# Mutating a minibinder against a small peptidoglycan-associated lipoprotein

The starting design was a helical minibinder of 80 residues that rested its first two helices, and the loop between them, against a small peptidoglycan-associated lipoprotein from Bacillaceae. All structures and effects on binding were computed rather than measured.

Target sequence: MKSFRFLLLASFMILTVSCSKTKAADDLMLDSSQKQVIFFTDESDYQNEAPYYDAIIELKKEFPDEMKKMKVITAAKAKKYYSTFELKGCPAILVLHQNRITAKVNGDASKDKIIEPLSKALRTGT

Starting binder sequence: SKLLKAYIERLKELLKNVGEGEYVIVVGMFKMLVREMEENGYDKEIIEKEFDKILYFVSDHEKIQKEVEEYRDELLEKAQ

Predicted complex (target, then binder):
């Protein structure tokens, strides 16, 4: 009886840790059944973020439905997600599917180095 | 001009499929255009005319239009 109750408490604590991580992203109102693109941007750093803008425009041509749902998070709001998504700062772009990061580009990158991993993550057999 | 034409084509592509918060991208691209125009020797009066053309193209997107107008007004205030 005591060991069974102890096992239930341990299982509950594991579940609450998972819920806490999910709860940290809940205010983004994500639909885990869909691929979700998220762009983290520092609007004051537009000169250095230009390759991301170019990549997004090209990704919209090939993946219009997925890119229409893209969420844009500005620097003031982005800081609270750095730990959750393992980001070093802005700029960053990532793809979430079924609560997993399936692509991530963070920091300095050329347009093609952004498009390549995101296109792969957005292009599925399903 | 060639700079404006290239910017307008990129803007058209972005606006075909506009999502929430993407006005930041439009404003960022616009700031890049202004900087490129300044580097190519355009004076402020010509740059102001380019603002009006861009405002026309974004007139159907209220949030984007508002953000572009706010940037224009900020620029003009600094010139005073």
């Amino acid at each position: 009886m005591k060991s069974f109750r102890f096992l239930l408490l341990a299982s509950f604590m594991i579940l609450t840790v998972s819920c806490s991580k999910t709860k940290a992203a809940d205010d983004l109102m994500l639909d885990s059944s869909q691929k979700q693109v998220i762009f983290f941007t520092d609007e004051s750093d537009y000169q250095n973020e230009a390759p991301y803008y170019d990549a997004i425009i090209e990704l919209k041509k090939e993946f219009p439905d997925e890119m229409k749902k893209m969420k844009v998070i500005t620097a003031a709001k982005a800081k609270k997600y750095y730990s959750t998504f393992e980001l070093k700062g802005c700029p960053a772009i990532l793809v979430l599917h079924q609560n997993r990061i399936t692509a991530k580009v963070n920091g300095d990158a050329s347009k093609d180095k952004i498009i390549e991993p995101l296109s792969k993550a957005l292009r599925t057999g399903t | 001009s060639k700079l404006l034409k290239a910017y307008i084509e990129r803007l058209k592509e972005l606006l075909k499929n506009v999502g929430e918060g993407e006005y930041v991208i439009v404003v960022g691209m616009f700031k890049m255009l202004v900087r490129e125009m300044e580097e190519n020797g355009y004076d402020k009066e010509i740059i102001e005319k380019e603002f009006d053309k861009i405002l026309y193209f974004v007139s159907d997107h209220e949030k984007i239009q508002k953000e572009v107008e706010e940037y224009r007004d900020e620029l003009l205030e600094k010139a005073q």

On the binder's first helix, Arg10 formed a salt bridge with target Asp54, while Glu13 and Leu14 lay against target Lys61 and Lys60, respectively. Asn17, in the binder's loop, hydrogen-bonded to target Lys60 and Pro64. On the second helix, Glu22 paired with target Lys60, and Ile25 and Met29 covered a hydrophobic patch formed by target Phe39, Tyr53, Ile56 and Ile57. Farther along, Lys31, Met32 and Arg35 met target Tyr46 and Gln47. Below, residues belong to the binder unless marked as the target's.

1. Glu13, which leaned against target Lys61, was mutated to Asp. The mutant's predicted binding roughly paralleled that of the starting design, so Glu13 stayed. The shorter acid kept the contact and added a salt bridge to the same lysine, perhaps gaining little because water competes for charges at a protein surface.

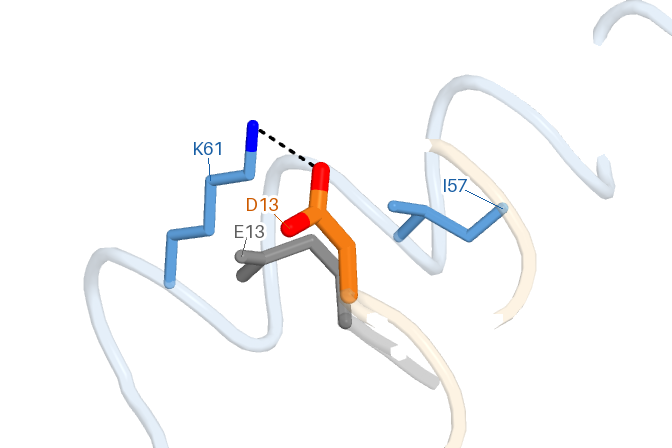
Glu13 to Asp beside target Ile57 and Lys61, with the old side chain in gray, the new one in orange and target residues in blue. In every panel, a dashed line is a polar contact in that particular model; only those that persist from model to model count as bonds in the text.

2. Phe57, on the third helix and without a lasting target contact, was changed to Leu. Following this mutation, predicted binding was enhanced, and the mutant became the best design so far. Leu57 made no lasting contact either, and Arg35 lost its hydrogen bond to target Gln47, so the contacts did not explain the gain.

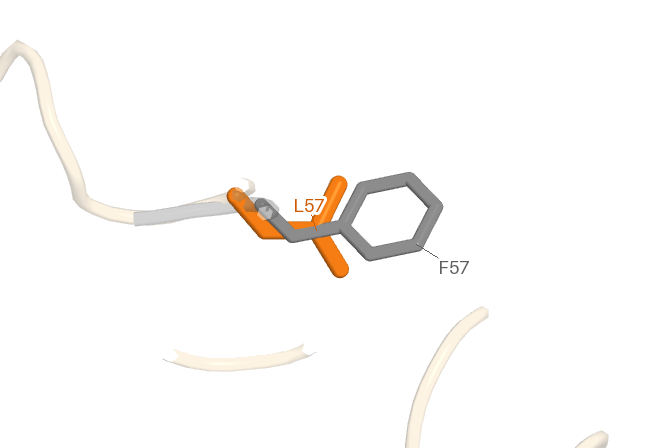
Phe57 to Leu, with no target residue near enough to be drawn.

3. Lys31, which lay against target Tyr46, was mutated to Asn. The mutant showed much poorer computed binding than the best design so far and was discarded. Asn31 still touched the tyrosine, but Asn17 lost its hydrogen bond to target Pro64, and Ile25 parted from target Ile56. A long, positively charged side chain may have suited the aromatic ring better than a short amide.

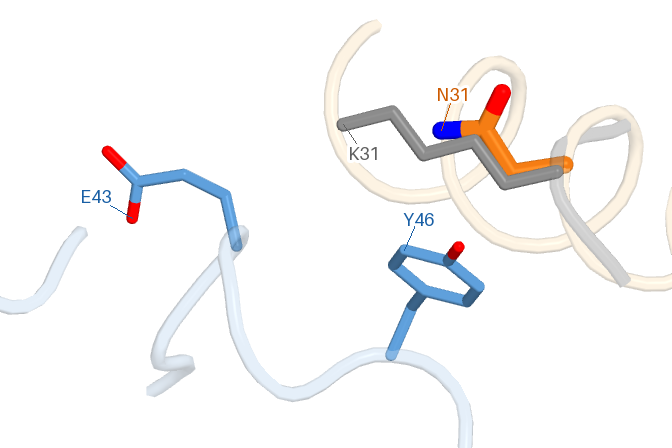
Lys31 to Asn, with target Glu43 and Tyr46.

4. Leu14 to Pro was modeled next, replacing a first-helix residue that touched target Lys60. It appeared to impair predicted binding severely and was not kept. Pro14 touched target Ile57 instead, and Asn17 lost both of its hydrogen bonds to the target. Proline lacks the amide hydrogen that a helix needs, and it probably disturbed the approach to the loop.

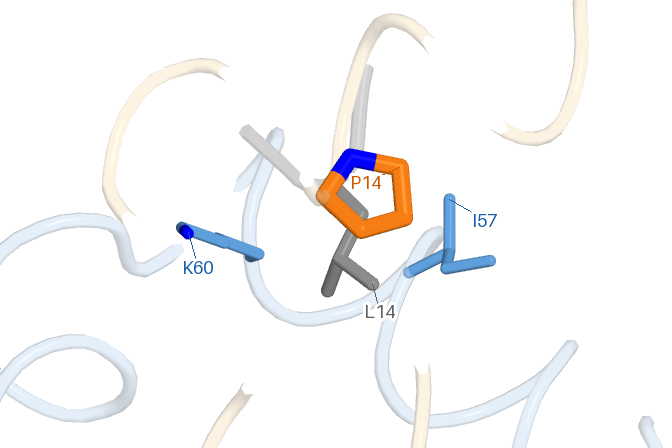
Leu14 to Pro, with target Ile57 and Lys60.

5. Gly21, which only grazed target Val72 from the second helix, was mutated to Val. This mutant was predicted to underperform the best design so far by a wide margin. It could not be placed reliably on the target. One possibility is that valine, which branches right beside the backbone, fitted poorly at this helical position.

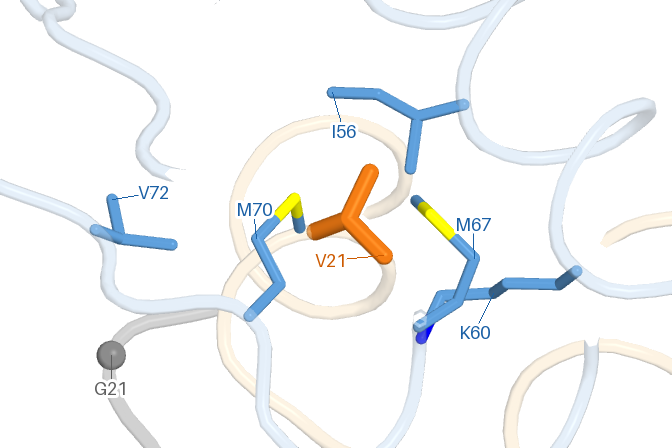
Gly21 to Val, overlaid on the earlier design's pose, with target Ile56, Lys60, Met67, Met70 and Val72.

6. Glu13 to His was combined with Met32 to Ser; the glutamate had touched target Lys61, and the methionine target Tyr46 and Gln47. Following these mutations, computed binding was reduced, and neither was kept. His13 stayed against the lysine, while Ser32 traded the methionine's packing for a hydrogen bond to the backbone of target Tyr46. Lost nonpolar surface was a plausible cause, though the two effects could not be separated.

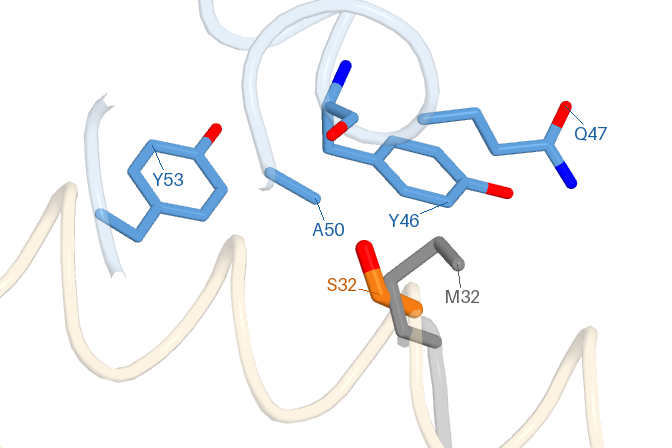
Met32 to Ser, with target Tyr46, Gln47, Ala50 and Tyr53.

7. Val24, which sat against target Thr41 and Glu43, was mutated to Arg. The mutant showed far poorer predicted binding and was set aside. Arg24 merely brushed target Glu43, Val72 and Thr74, and the binder shifted, separating Glu13 and Leu14 from their target lysines. The site apparently could not accommodate arginine in place of a compact nonpolar group, despite the nearby acid.

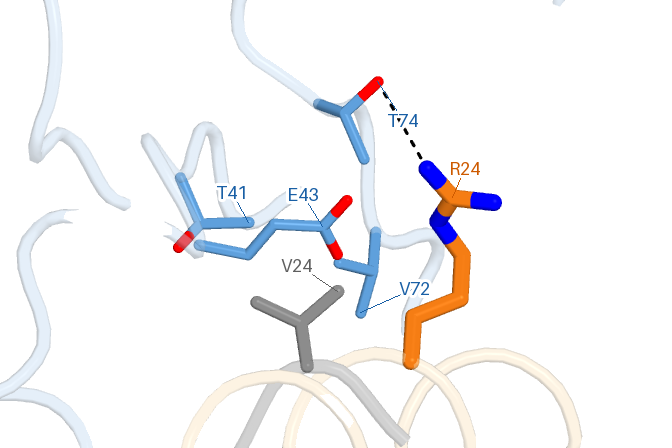
Val24 to Arg, with target Thr41, Glu43, Val72 and Thr74.

8. Glu22 to Lys and Ile25 to Glu were modeled together. Glu22 had paired with target Lys60 and touched target Met70, while Ile25 had nestled among target Phe39, Tyr53 and Ile56. The pair appeared to impair predicted binding greatly and was dropped. No dependable bound arrangement emerged. Either facing a lysine with a like charge or pushing an acid into a hydrophobic patch could have been responsible.

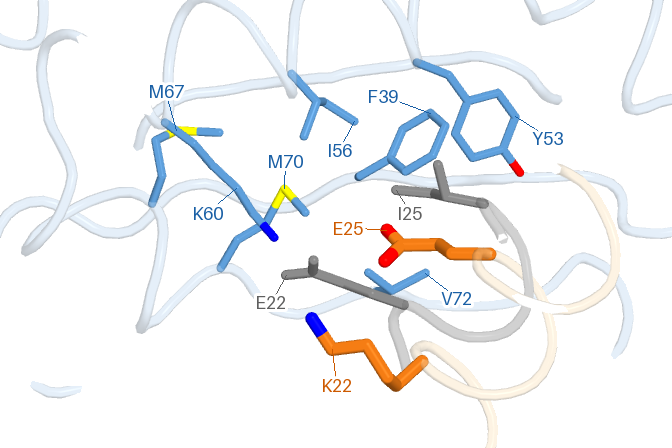
Glu22 to Lys and Ile25 to Glu, with target Phe39, Tyr53, Ile56, Lys60, Met67, Met70 and Val72.

9. Val18, a loop residue in glancing contact with target Lys60, was mutated to Asp. The mutant's computed binding fell far short of the best design so far. Asp18 found no stable partner, Asn17 lost both hydrogen bonds, and Glu22 left target Met70. The valine may have mattered mainly by holding the loop in shape for its neighbors.

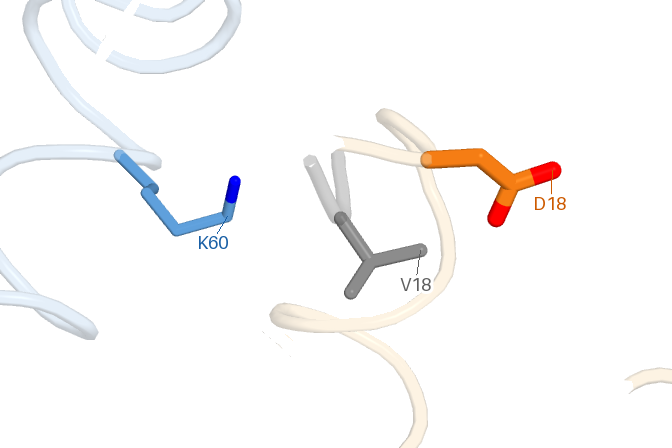
Val18 to Asp, with target Lys60.

10. Asn17 to Gly was paired with Met32 to Leu. The asparagine had engaged target Lys60, Pro64 and Lys68, and the methionine target Tyr46 and Gln47. Following the two mutations, predicted binding was reduced, and the mutant was discarded. Leu32 added contacts with target Ala50 and Tyr53, but Gly17 retained only the backbone hydrogen bond to target Lys60. The losses in the loop probably outweighed the added packing.

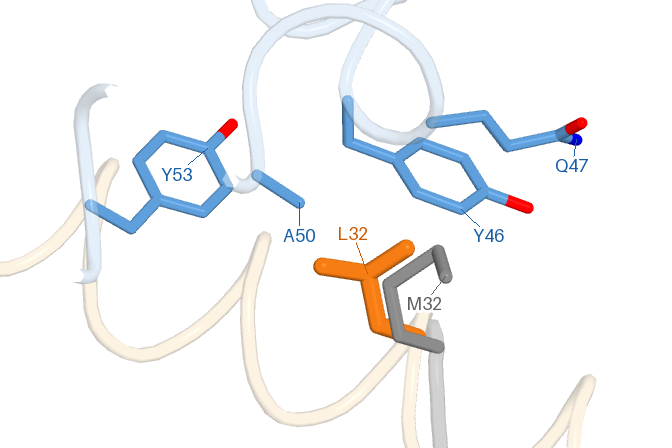
Met32 to Leu, with target Tyr46, Gln47, Ala50 and Tyr53.

11. Val24, the neighbor of target Thr41 and Glu43, was changed to Thr. The mutant showed much poorer modeled binding, so valine remained. Thr24 touched target Glu43 and Val72, while Asn17 lost its hydrogen bond to target Pro64 and Arg35 its packing against target Gln47. Because threonine is nearly the shape of valine, the result suggested that nonpolar character mattered here as well as size.

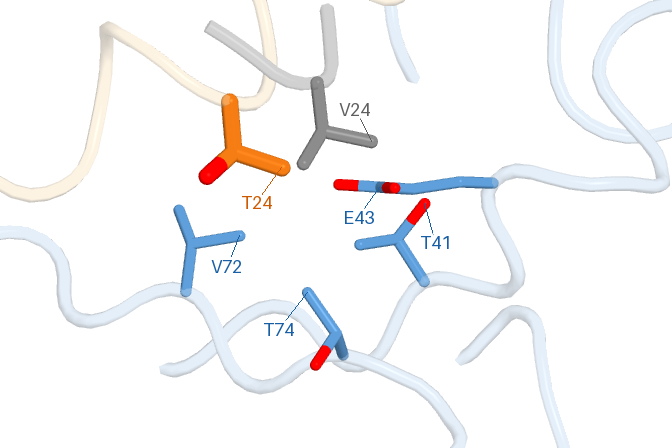
Val24 to Thr, with target Thr41, Glu43, Val72 and Thr74.

12. Ile25 to Pro and Met29 to Leu were modeled together, replacing the two residues that covered target Phe39, Tyr53, Ile56 and Ile57. They appeared to impair computed binding severely and were not retained. The mutant's position on the target was uncertain. A helix-distorting proline was the likelier cause, but neither mutation was tested alone.

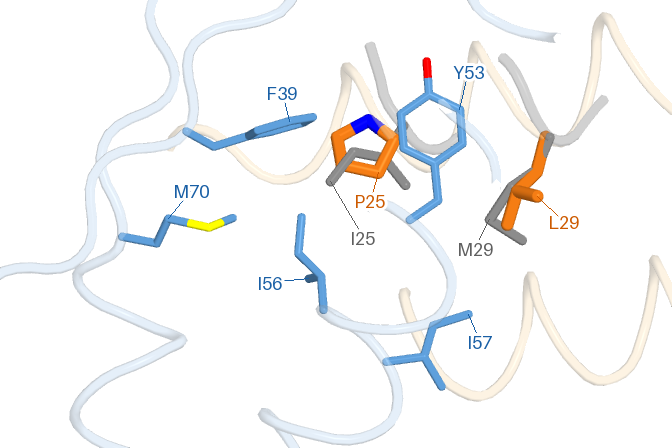
Ile25 to Pro and Met29 to Leu, with target Phe39, Tyr53, Ile56, Ile57 and Met70.

13. Met32, against target Tyr46 and Gln47, was mutated to Leu on its own. The mutant was predicted to outperform the best design so far and replaced it, carrying Leu57 along. Leu32 kept both contacts and also reached target Ala50 and Tyr53, and Arg35 regained its hydrogen bond to target Gln47. The branched side chain seemed to fill this largely nonpolar site more fully, which pointed to Gly17 as the liability in mutant 10.

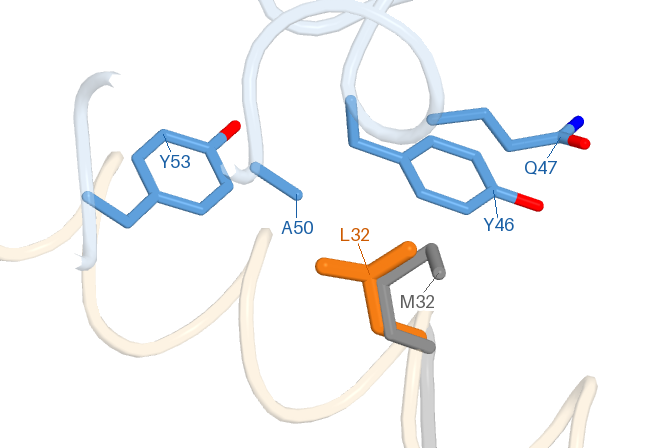
Met32 to Leu, with target Tyr46, Gln47, Ala50 and Tyr53.

14. Lys31, still resting on target Tyr46, was changed to Arg. Following this mutation, predicted binding was essentially unaltered, and lysine was kept. Arg31 made the same contact, consistent with the idea that either long, positive side chain could lie along the ring.

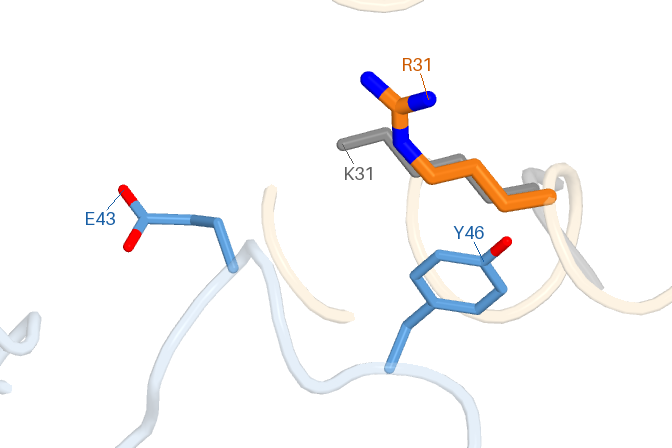
Lys31 to Arg, with target Glu43 and Tyr46.

15. Ile25, seated among target Phe39, Tyr53 and Ile56, was mutated to Leu. The mutant showed far poorer computed binding and was dropped. Leu25 kept those partners and added target Val72, but Leu14 left target Ile57, and Asn17 lost its hydrogen bond to target Pro64 and its contact with target Lys68. Moving the branch point may have changed how the binder sat, at the loop's expense.

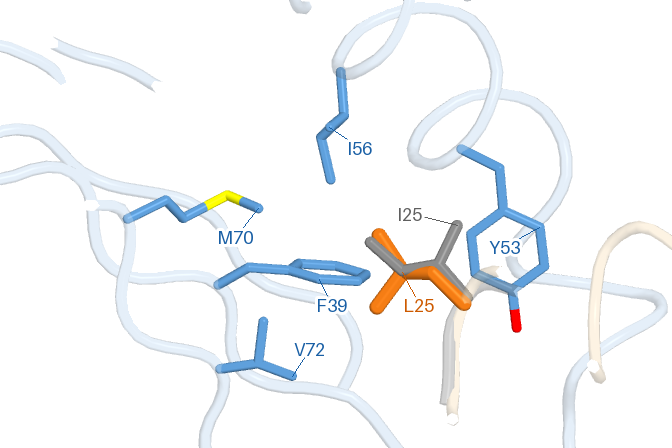
Ile25 to Leu, with target Phe39, Tyr53, Ile56, Met70 and Val72.

16. Gly21 to Gln and Tyr56 to Phe were modeled together. The glycine had scarcely reached target Val72, and the tyrosine, on the third helix, had no persistent target contact. The pair appeared to enhance predicted binding, and both joined the best design so far. Gln21 hydrogen-bonded to the backbone of target Val72, Phe56 still lacked a stable contact, and Met29 left target Tyr53. Unlike valine, glutamine is slender near the backbone and has a polar tip, which may explain the gain, although a contribution from Phe56 could not be excluded.

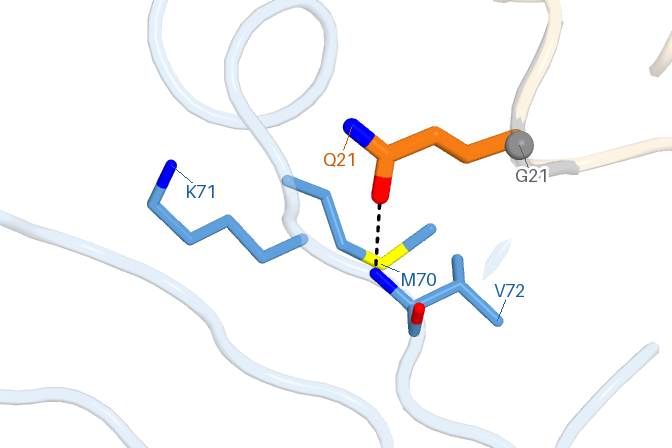
Gly21 to Gln, with target Met70, Lys71 and Val72.

17. Arg10 to His was combined with Val24 to Leu; the arginine had formed a salt bridge with target Asp54, and the valine had touched target Glu43. The mutant was predicted to underperform the best design so far by a large margin. His10 held no lasting contact, Leu24 lay against target Val72 and Thr74, and Glu13 and Leu14 lost their packing. Binder Lys53 took over the pairing with target Asp54. Losing the arginine, enlarging residue 24, or both could have loosened the first helix's hold.

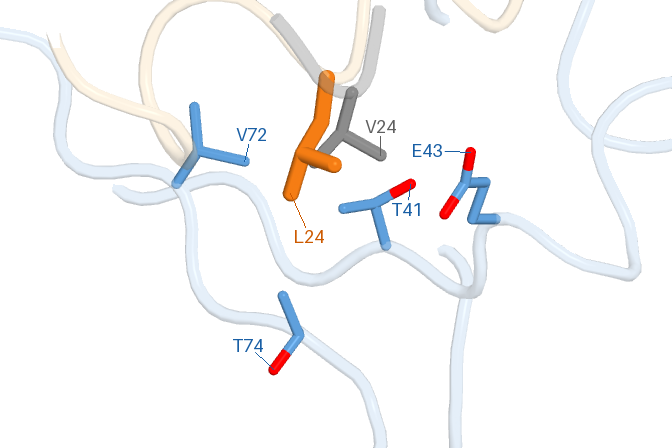
Val24 to Leu, with target Thr41, Glu43, Val72 and Thr74.

The best design overall was mutant 16, which carried Gly21 to Gln, Met32 to Leu, Tyr56 to Phe and Phe57 to Leu. Its predicted binding was far better than that of the starting design, and its interface was modeled with confidence.

Final binder sequence: SKLLKAYIERLKELLKNVGEQEYVIVVGMFKLLVREMEENGYDKEIIEKEFDKILFLVSDHEKIQKEVEEYRDELLEKAQ

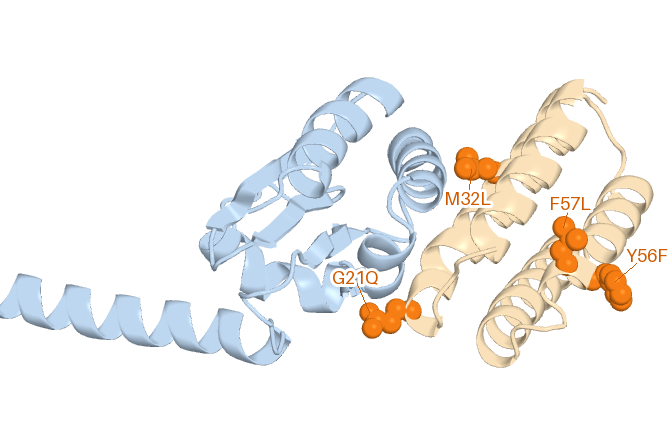
The whole final complex, with the target in pale blue, the binder in pale orange and side chains that differ from the start as orange spheres.

Against this target, the predictions favored closely fitted nonpolar side chains on the binder's second helix: Ile25 against target Phe39 and Tyr53, Met29 against target Ile57, Leu32 among target Tyr46, Gln47, Ala50 and Tyr53, and a compact Val24 beside target Glu43. Around these, the favored design had salt bridges from Arg10 to target Asp54 and from Glu22 to target Lys60, with amides at positions 17 and 21 bonding to the target's backbone. Position 31 accepted Lys or Arg, and position 13 either acid. Leu14 and Val18 seemed to support the loop, while Leu57 helped without a lasting target contact. The predictions disfavored proline in the contacting helices, Val at 21, Asn at 31, Asp at 18, and every mutant that replaced Val24 or Ile25, however conservatively. Added contacts alone were a poor guide, since several mutants gained some while loosening the hold of Asn17, and their predicted binding fell.